The target was ribosome-binding factor A from Acidobacteriota, a bacterial protein that assists maturation of the small ribosomal subunit. The site covered by the starting nanobody (VHH) comprised neighbouring β-strands, the end of a helix and adjoining loops. All structures and effects on binding described here were computed predictions, and none was measured.

Target sequence: MQGSGSRADRIADHIKDHVSQLLSFEVKDPAVGLLTVTHVKLTGDMGLAHVYYTLVGDEVERAKTARALDRATAFVRRRLAEDMNMRRAPDVRFHYDENVERQERVATLLQEIATERAEREKREQAETTPDDNTQ

Starting nanobody sequence: EVQLVESGGGLVQPGGSLTLSCAASGSNIRINIMAWYRQAPGKKRELVAGIFFNGRTKYMDSVKGRFTISRDNAKNSVYLQMNSLRAEDTAVYYCTAIGKLRSTSYYRLYWGQGTLVTVSS

Computed backbone of the complex, before any changes:
């Protein structure tokens, strides 16, 4: 966590921590997928917190999670006000962190590589090397 | 660099059991979520089970009561105990994780290479 920055940055970091805890412990909706909050951007007037998250899942899990987070928004805002002693908590808007999408493509490539390795290993097991006898 | 290393796959008869293991190499990482996905030939990849750093778990409906996910935070490891296996559980199982290096604020999604589970007579 960056140790410097504006007052807004410090508040955003606290919001990140609180929202992360709420989503992990308090929001019991099974439609909320396996997510983690990556960062929070707080508007200058502190009226809106943009909460970015990443998710383990495909497009179905992403859509389901997005709808569940929309439903949880009022609960999250109320809890932020209570937990952080704010008279008016910012509105909360959840956004999928698009920077993670590259990692999913790598996983697909790795699956293709694993398939090729399995086929190559099968072929190699069918071959006999001159120097590799049980000795 | 962080790599996920899976193990424990294999061939098992219906009704049998297997334990899958996955460890994140690279000790300077905090793993927030670890999970197992699976993909059968010709089917979409699906979430099987996941576990948060705090131990809270989630399971797909068809595996509840049969599969148990657990984690060892000190070892950055996750385990999937698979009991009462059925032919429909046959798939490549992938370990996945969301975490970040302790020295940065940057989160990353990690995937393992997969381990094959075959349930067959």
């Amino acid at each position: 966590m960056q140790g410097s920055g504006s007052r807004a940055d410090r508040i955003a970091d606290h919001i990140k921590d609180h929202v992360s805890q709420l989503l992990s412990f308090e929001v019991k909706d099974p439609a909320v997928g396996l997510l983690t909050v990556t960062h929070v951007k707080l508007t200058g007037d502190m009226g809106l917190a943009h909460v970015y998250y990443t998710l383990v899942g495909d497009e179905v899990e992403r859509a389901k999670t997005a709808r569940a987070l929309d439903r949880a928004t009022a609960f999250v805002r109320r809890r932020l006000a209570e937990d952080m002693n704010m008279r008016r908590a910012p509105d909360v808007r959840f956004h999928y962190d698009e920077n993670v999408e590259r990692q999913e493509r790598v996983a697909t490539l790795l699956q293709e590589i694993a398939t090729e390795r399995a086929e190559r290993e099968k072929r190699e097991q069918a071959e006999t090397t001159p120097d590799d006898n049980t000795q | 660099e962080v790599q996920l290393v899976e193990s424990g796959g294999g061939l098992v008869q219906p009704g049998g059991s297997l334990t899958l293991s996955c460890a994140a190499s690279g000790s300077n990482i905090r793993i927030n979520i670890m999970a197992w996905y699976r993909q059968a030939p010709g089917k979409k990849r699906e979430l099987v089970a996941g576990i948060f750093f705090n131990g809270r778990t989630k399971y797909m409906d068809s595996v509840k009561g049969r599969f148990t996910i657990s984690r060892d935070n000190a070892k950055n490891s996750v385990y999937l105990q698979m009991n009462s296996l059925r032919a429909e559980d046959t798939a490549v199982y992938y370990c996945t994780a969301i975490g970040k290096l302790r020295s940065t604020s940057y989160y990353r999604l990690y995937w393992g290479q997969g381990t094959l589970v075959t349930v067959s007579s």

Residues were numbered sequentially along each chain, without an antibody numbering scheme. In the starting model, binder Ile33, Leu47, Phe52 and Lys58 gathered around target Leu34, while binder Tyr37, Thr96 and Ile98 lay against target Val56. Binder Arg56 hydrogen-bonded to the backbone of target Leu23 and Ser24. Each candidate was built from, and compared with, the best design up to that point, termed the baseline.

Candidate 1 combined F52T in CDR2 with R108H in CDR3, and its predicted affinity was much higher. Binder Phe52 had rested on target Leu34, whereas the smaller threonine only grazed Leu34 and Leu35. Binder Arg108 had lacked a stable partner, and the histidine just reached target Val100. The nanobody also shifted: its Asn32 and Ile33 gained packing on target Thr36, and Ile33 on target Val56, while its Tyr37 and Tyr107 gave up some contacts. Removing the phenyl ring may have let CDR1 settle onto the strands, although neither replacement was tested alone. This candidate became the baseline.

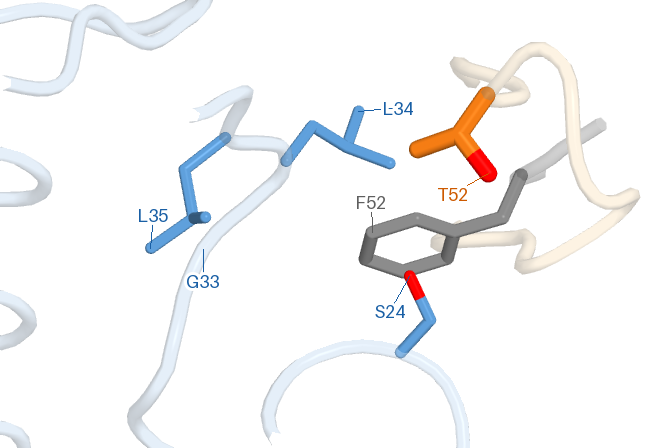
F52T beside target Gly33, Leu34 and Leu35, with the old side chain in gray, the new one in orange and target residues in blue. In every panel, a dashed line is a polar contact in that particular model; the description keeps to bonds found in a majority of the models.

Candidate 2 carried A35I in CDR1, which was predicted to be strongly deleterious. The alanine had made only marginal contact with target Val56, and with isoleucine the nanobody could not be placed reliably. The position probably lacked room for a larger, branched side chain.

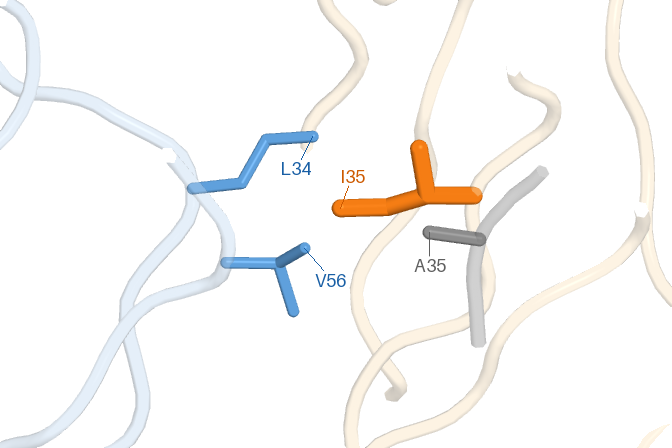
A35I with target Leu34 and Val56.

In candidate 3, the CDR3 replacements I98A and Y107T lowered predicted affinity sharply. Binder Ile98 had covered target Thr54, Leu55 and Val56, and binder Tyr107 had leaned on target Thr38. No dependable binding mode remained. Both replacements shortened side chains that reached the strands, so lost packing was a plausible cause.

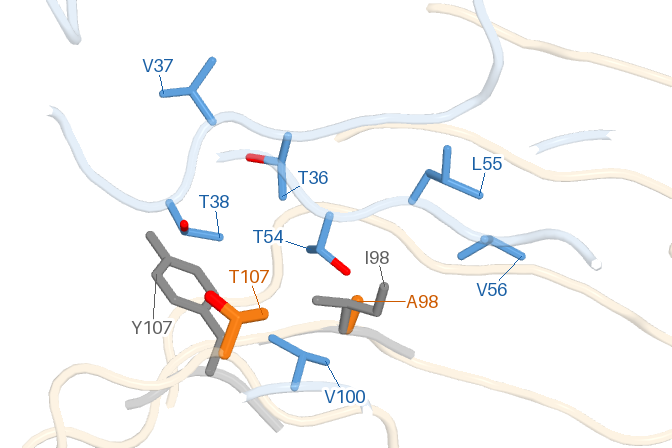
I98A and Y107T, overlaid on the earlier pose, near target Thr38, Thr54, Leu55 and Val56.

Candidate 4 altered the same positions with I98P and Y107R, a pair predicted to be highly deleterious. The packing of isoleucine and tyrosine on the target strands gave way to an ill-defined complex. Proline may have distorted the start of CDR3, and a flexible, charged arginine may have substituted poorly for the aromatic ring. The baseline was kept.

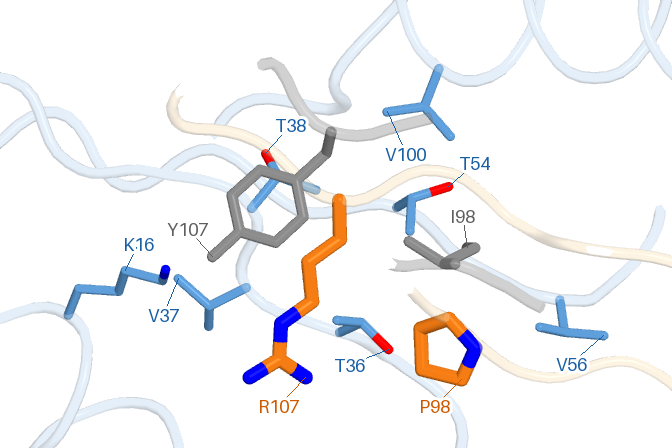
I98P and Y107R with target Thr36, Thr38, Thr54 and Val56.

With I33M and Y107I, candidate 5 had far lower predicted affinity. Binder Ile33, in CDR1, had nestled among target Leu34, Leu35, Thr36 and Val56, with binder Tyr107 on target Thr38. The candidate had no convincing orientation on the target. Because methionine and isoleucine are both nonpolar, the result suggested that shape mattered beyond hydrophobicity at one or both positions.

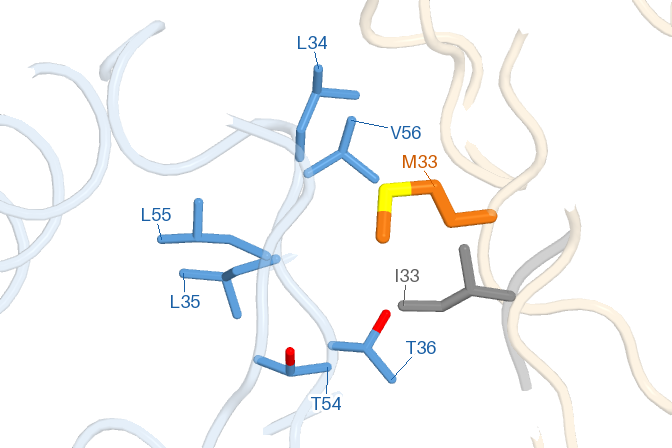
I33M among target Leu34, Leu35, Thr36 and Val56.

Candidate 6 introduced N54F in CDR2 and I98L in CDR3, and the combination was predicted to be beneficial. Binder Asn54 had hydrogen-bonded to target Ser24 and touched target Phe25. Phenylalanine gave up that bond and packed against both residues, offering a nonpolar face suited to the aromatic ring at the helix end. Binder Leu98 kept target Thr54 and Val56 but no longer reached Leu55. The contributions could not be separated, and both replacements were carried forward.

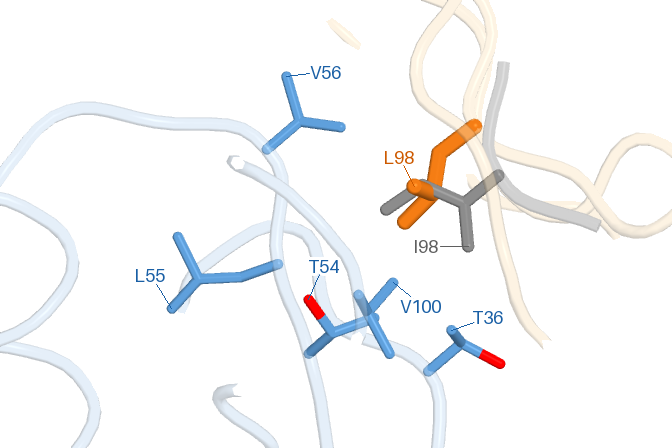
I98L beside target Thr54, Leu55 and Val56.

Candidate 7 paired the reversion L98I with Y106R and was predicted to be neutral. Isoleucine recovered the contact with target Leu55. In CDR3, Tyr106 had only brushed target Asn99, and arginine lay just as loosely by Asn99 and Glu101. Binder Leu47 gained packing on target Leu34, and binder His108 a hydrogen bond to target Glu101, without net benefit. Position 98 thus appeared to accept either leucine or isoleucine, and candidate 6 remained the baseline.

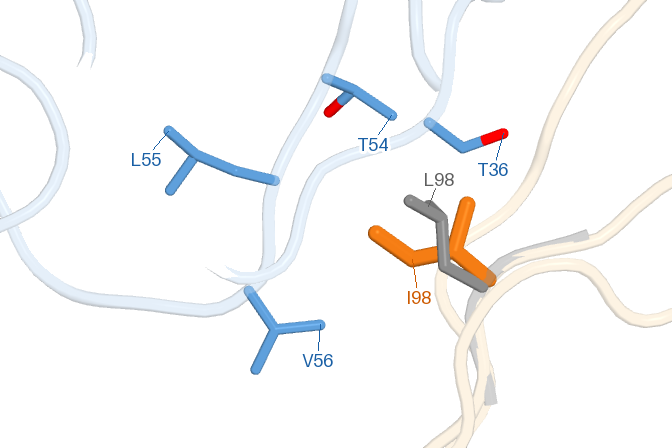
L98I near target Thr54, Leu55 and Val56, with the earlier binder overlaid on the new pose.

The replacements R56Y and Y107Q gave candidate 8 a much lower predicted affinity. Binder Arg56, in CDR2, had hydrogen-bonded to the backbone of target Leu23, Val27 and Asp29 while lying against Val32. Binder Tyr107 had spanned target Thr38 and Val100. The new complex was too uncertain to interpret. Arginine can donate hydrogen bonds to several carbonyls at once, which tyrosine cannot, although loss of the ring at position 107 may also have contributed.

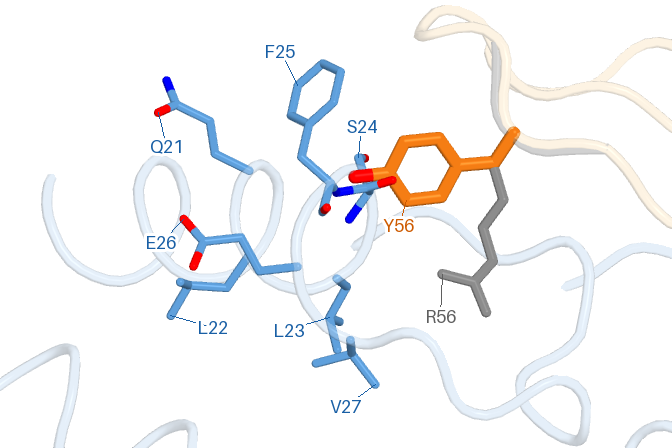
R56Y, overlaid on the earlier pose, near target Leu23, Ser24, Phe25 and Val27.

Candidate 9 contained T52Y alone, predicted to be markedly deleterious. In the baseline, the threonine packed against target Leu34. Tyrosine preserved this contact and added hydrogen bonds to the backbone of target Gly33 and Leu35, while binder Tyr107 gained target Thr36. However, binder Arg56 lost its bond to target Val27. The added contacts did not account for the outcome, but a bulky ring here may have disturbed the seating of CDR2, consistent with the earlier gain when Phe52 was among the residues replaced.

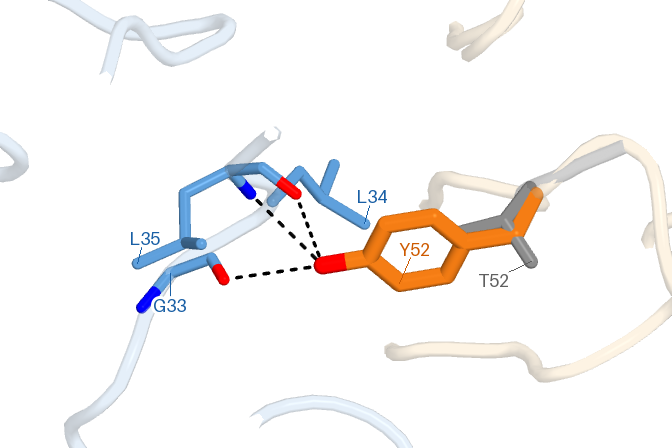
T52Y beside target Gly33, Leu34 and Leu35, with the earlier binder overlaid on the new pose.

For candidate 10, bearing N32Y and I33Q in CDR1, predicted affinity was far lower. Binder Asn32 had both packed against and hydrogen-bonded to target Thr36, and binder Ile33 had occupied the adjacent, largely nonpolar patch. No reliable arrangement was found afterwards. A polar amide would be costly to bury in that patch, and tyrosine may have been too large to stand in for asparagine.

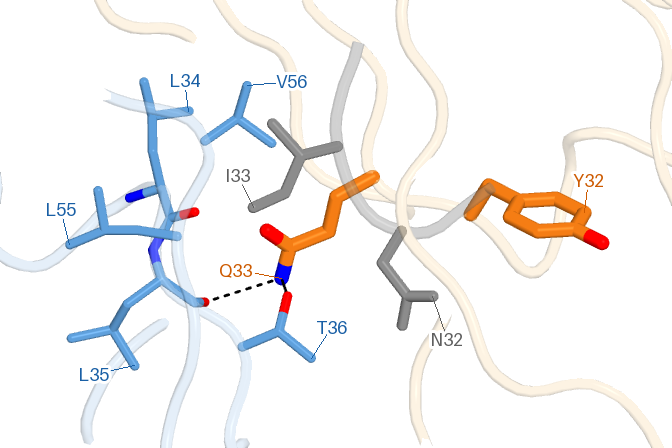
N32Y and I33Q with target Leu34, Leu35, Thr36 and Val56.

Candidate 11 changed CDR2 through R56T and K58F, which together were predicted to be severely deleterious. Alongside the backbone bonds made by binder Arg56, binder Lys58 had hydrogen-bonded to the backbone of target Pro30, lain across Gly33 and Leu34, and formed a salt bridge with Glu61. The candidate could not be docked with confidence. Threonine was presumably too short to replace arginine, and phenylalanine offered neither a charge nor a side-chain donor.

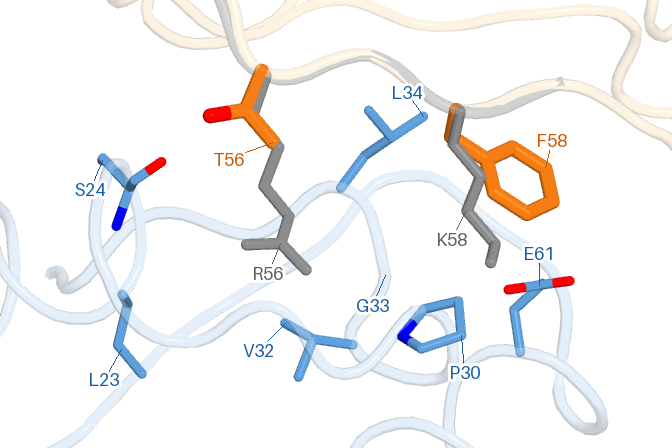
R56T and K58F, overlaid on the earlier pose, near target Leu23, Pro30, Leu34 and Glu61.

Candidate 12 carried the single CDR3 replacement L109Q, and predicted affinity was higher. The leucine had merely skimmed target Val56, Glu101 and Arg102. Glutamine packed against and hydrogen-bonded to Arg102, and its main chain paired with that of target Glu101 and Gln103. Binder Leu47 also gained contact with target Leu34. A polar side chain probably suited this charged segment and let the two backbones approach each other. This candidate became the baseline.

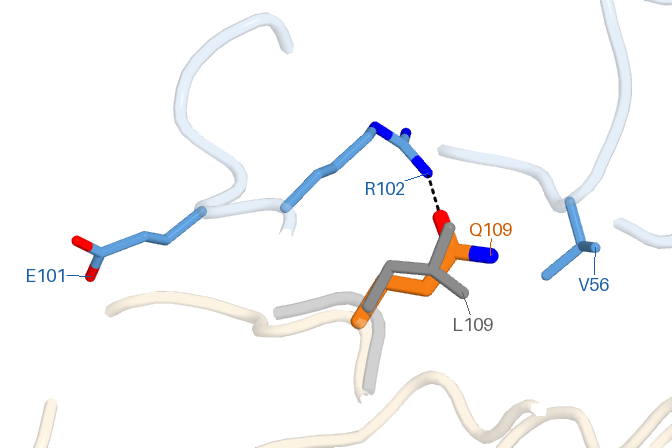
L109Q near target Val56, Glu101 and Arg102, with the earlier binder overlaid on the new pose.

In candidate 13, I33Y and Y107F were predicted to be strongly deleterious. Binder Ile33 had been surrounded by target Leu34, Leu35, Thr36, Leu55 and Val56. Binder Tyr107 had contacted target Thr38 and Val100 and shared a main-chain hydrogen bond with Glu101. The modelling produced no trustworthy complex. Since phenylalanine retains the ring, crowding at position 33 seemed the likelier cause, but a role for the lost hydroxyl was not excluded.

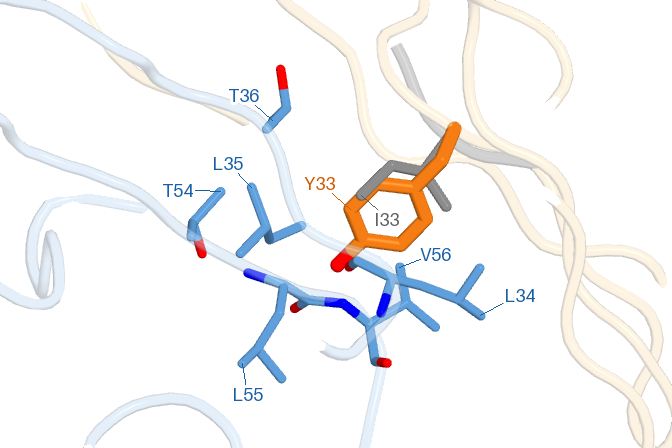
I33Y, overlaid on the earlier pose, among target Leu34, Thr36, Leu55 and Val56.

Candidate 14, with F54W and Y106V, left predicted affinity essentially unchanged. Tryptophan kept the phenylalanine's contacts with target Ser24 and Phe25 and extended to Ser20 and Gln21. Binder Tyr106 had packed against target Asn99, whereas valine made only a glancing contact with Glu101. The effects were either both small or offsetting, and neither replacement was retained.

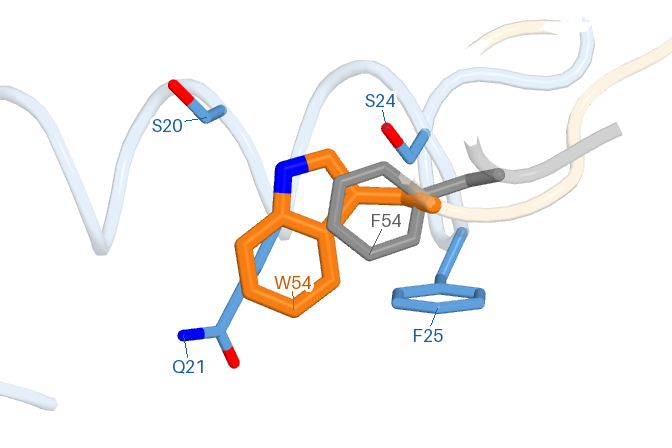
F54W beside target Ser20, Gln21, Ser24 and Phe25.

Combining R56Y with L98I in candidate 15 greatly lowered predicted affinity. The nanobody shifted, and the arginine's hydrogen bonds to the target backbone were replaced by faint tyrosine contacts with target Ser24 and the following loop. Isoleucine touched target Thr54 and Val56 as leucine had. Because L98I had been tolerated in candidate 7, loss of the arginine was the more probable explanation.

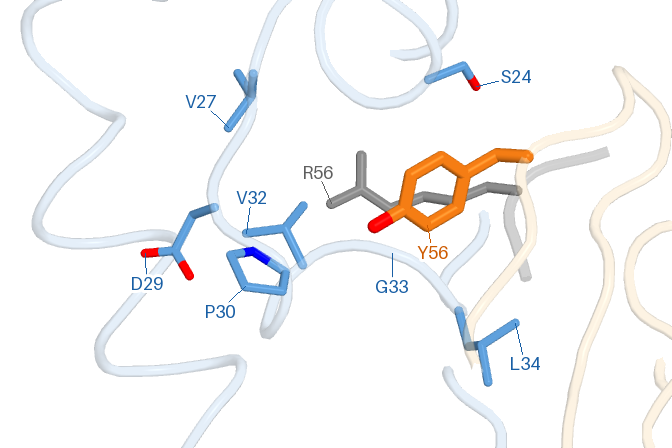
R56Y with target Ser24, Val27, Asp29, Pro30 and Val32.

Candidate 16 introduced H108L and Y110D in CDR3, and the pair was predicted to be neutral. Leucine kept the histidine's packing on target Glu101 but lost its hydrogen bond. Binder Tyr110 had scarcely reached target Gln103, whereas aspartate packed against it and formed a salt bridge with target Arg105. The pose shifted, and binder Trp111 exchanged one hydrogen bond to target Gln103 for another. Polar gains and losses may have cancelled, and the baseline was kept.

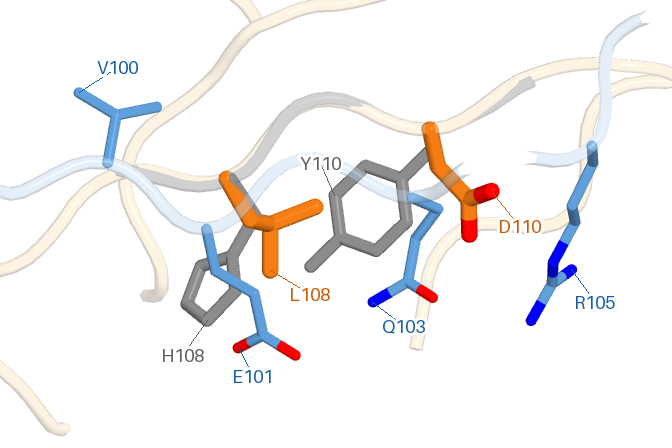
H108L and Y110D near target Glu101, Gln103 and Arg105.

The best design overall was candidate 12, which carried F52T, N54F, I98L, R108H and L109Q. Its interface was modelled with confidence, and its predicted affinity was much higher than that of the starting nanobody.

Final nanobody sequence: EVQLVESGGGLVQPGGSLTLSCAASGSNIRINIMAWYRQAPGKKRELVAGITFFGRTKYMDSVKGRFTISRDNAKNSVYLQMNSLRAEDTAVYYCTALGKLRSTSYYHQYWGQGTLVTVSS

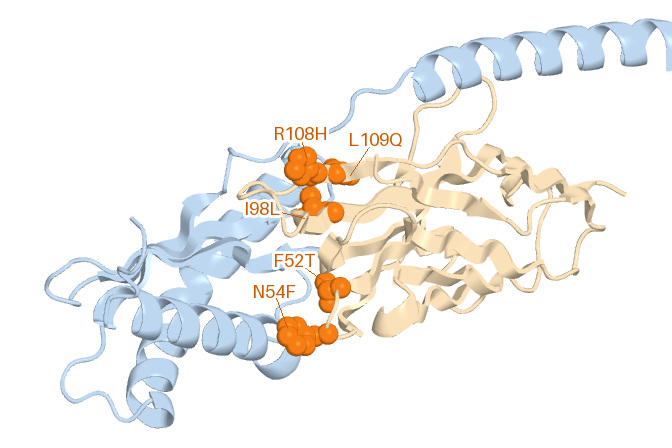
The whole final complex, with the target in pale blue, the binder in pale orange and side chains that differ from the start as orange spheres.

Taken together, the predictions favored a binder that covered the nonpolar patch around target Leu34 and Val56 with branched aliphatic side chains: isoleucine at binder position 33, and leucine or isoleucine at 98. These were flanked by binder Asn32 on target Thr36 and binder Tyr107 on target Thr38 and Val100. The target's helix end and following loop were best served by long, positively charged donors, binder Arg56 and Lys58, with an aromatic residue at binder position 54 against target Phe25. Glutamine at binder position 109 was preferred to leucine for pairing with target Glu101 to Gln103, while positions 106, 108 and 110 appeared more permissive.

The predictions disfavored bulk at binder positions 35 and 52, even when it added hydrogen bonds. On the less direct evidence of paired replacements, they also disfavored alanine or proline at 98, exchanging binder Ile33 or Tyr107, and removing the basic CDR2 side chains that held the target backbone.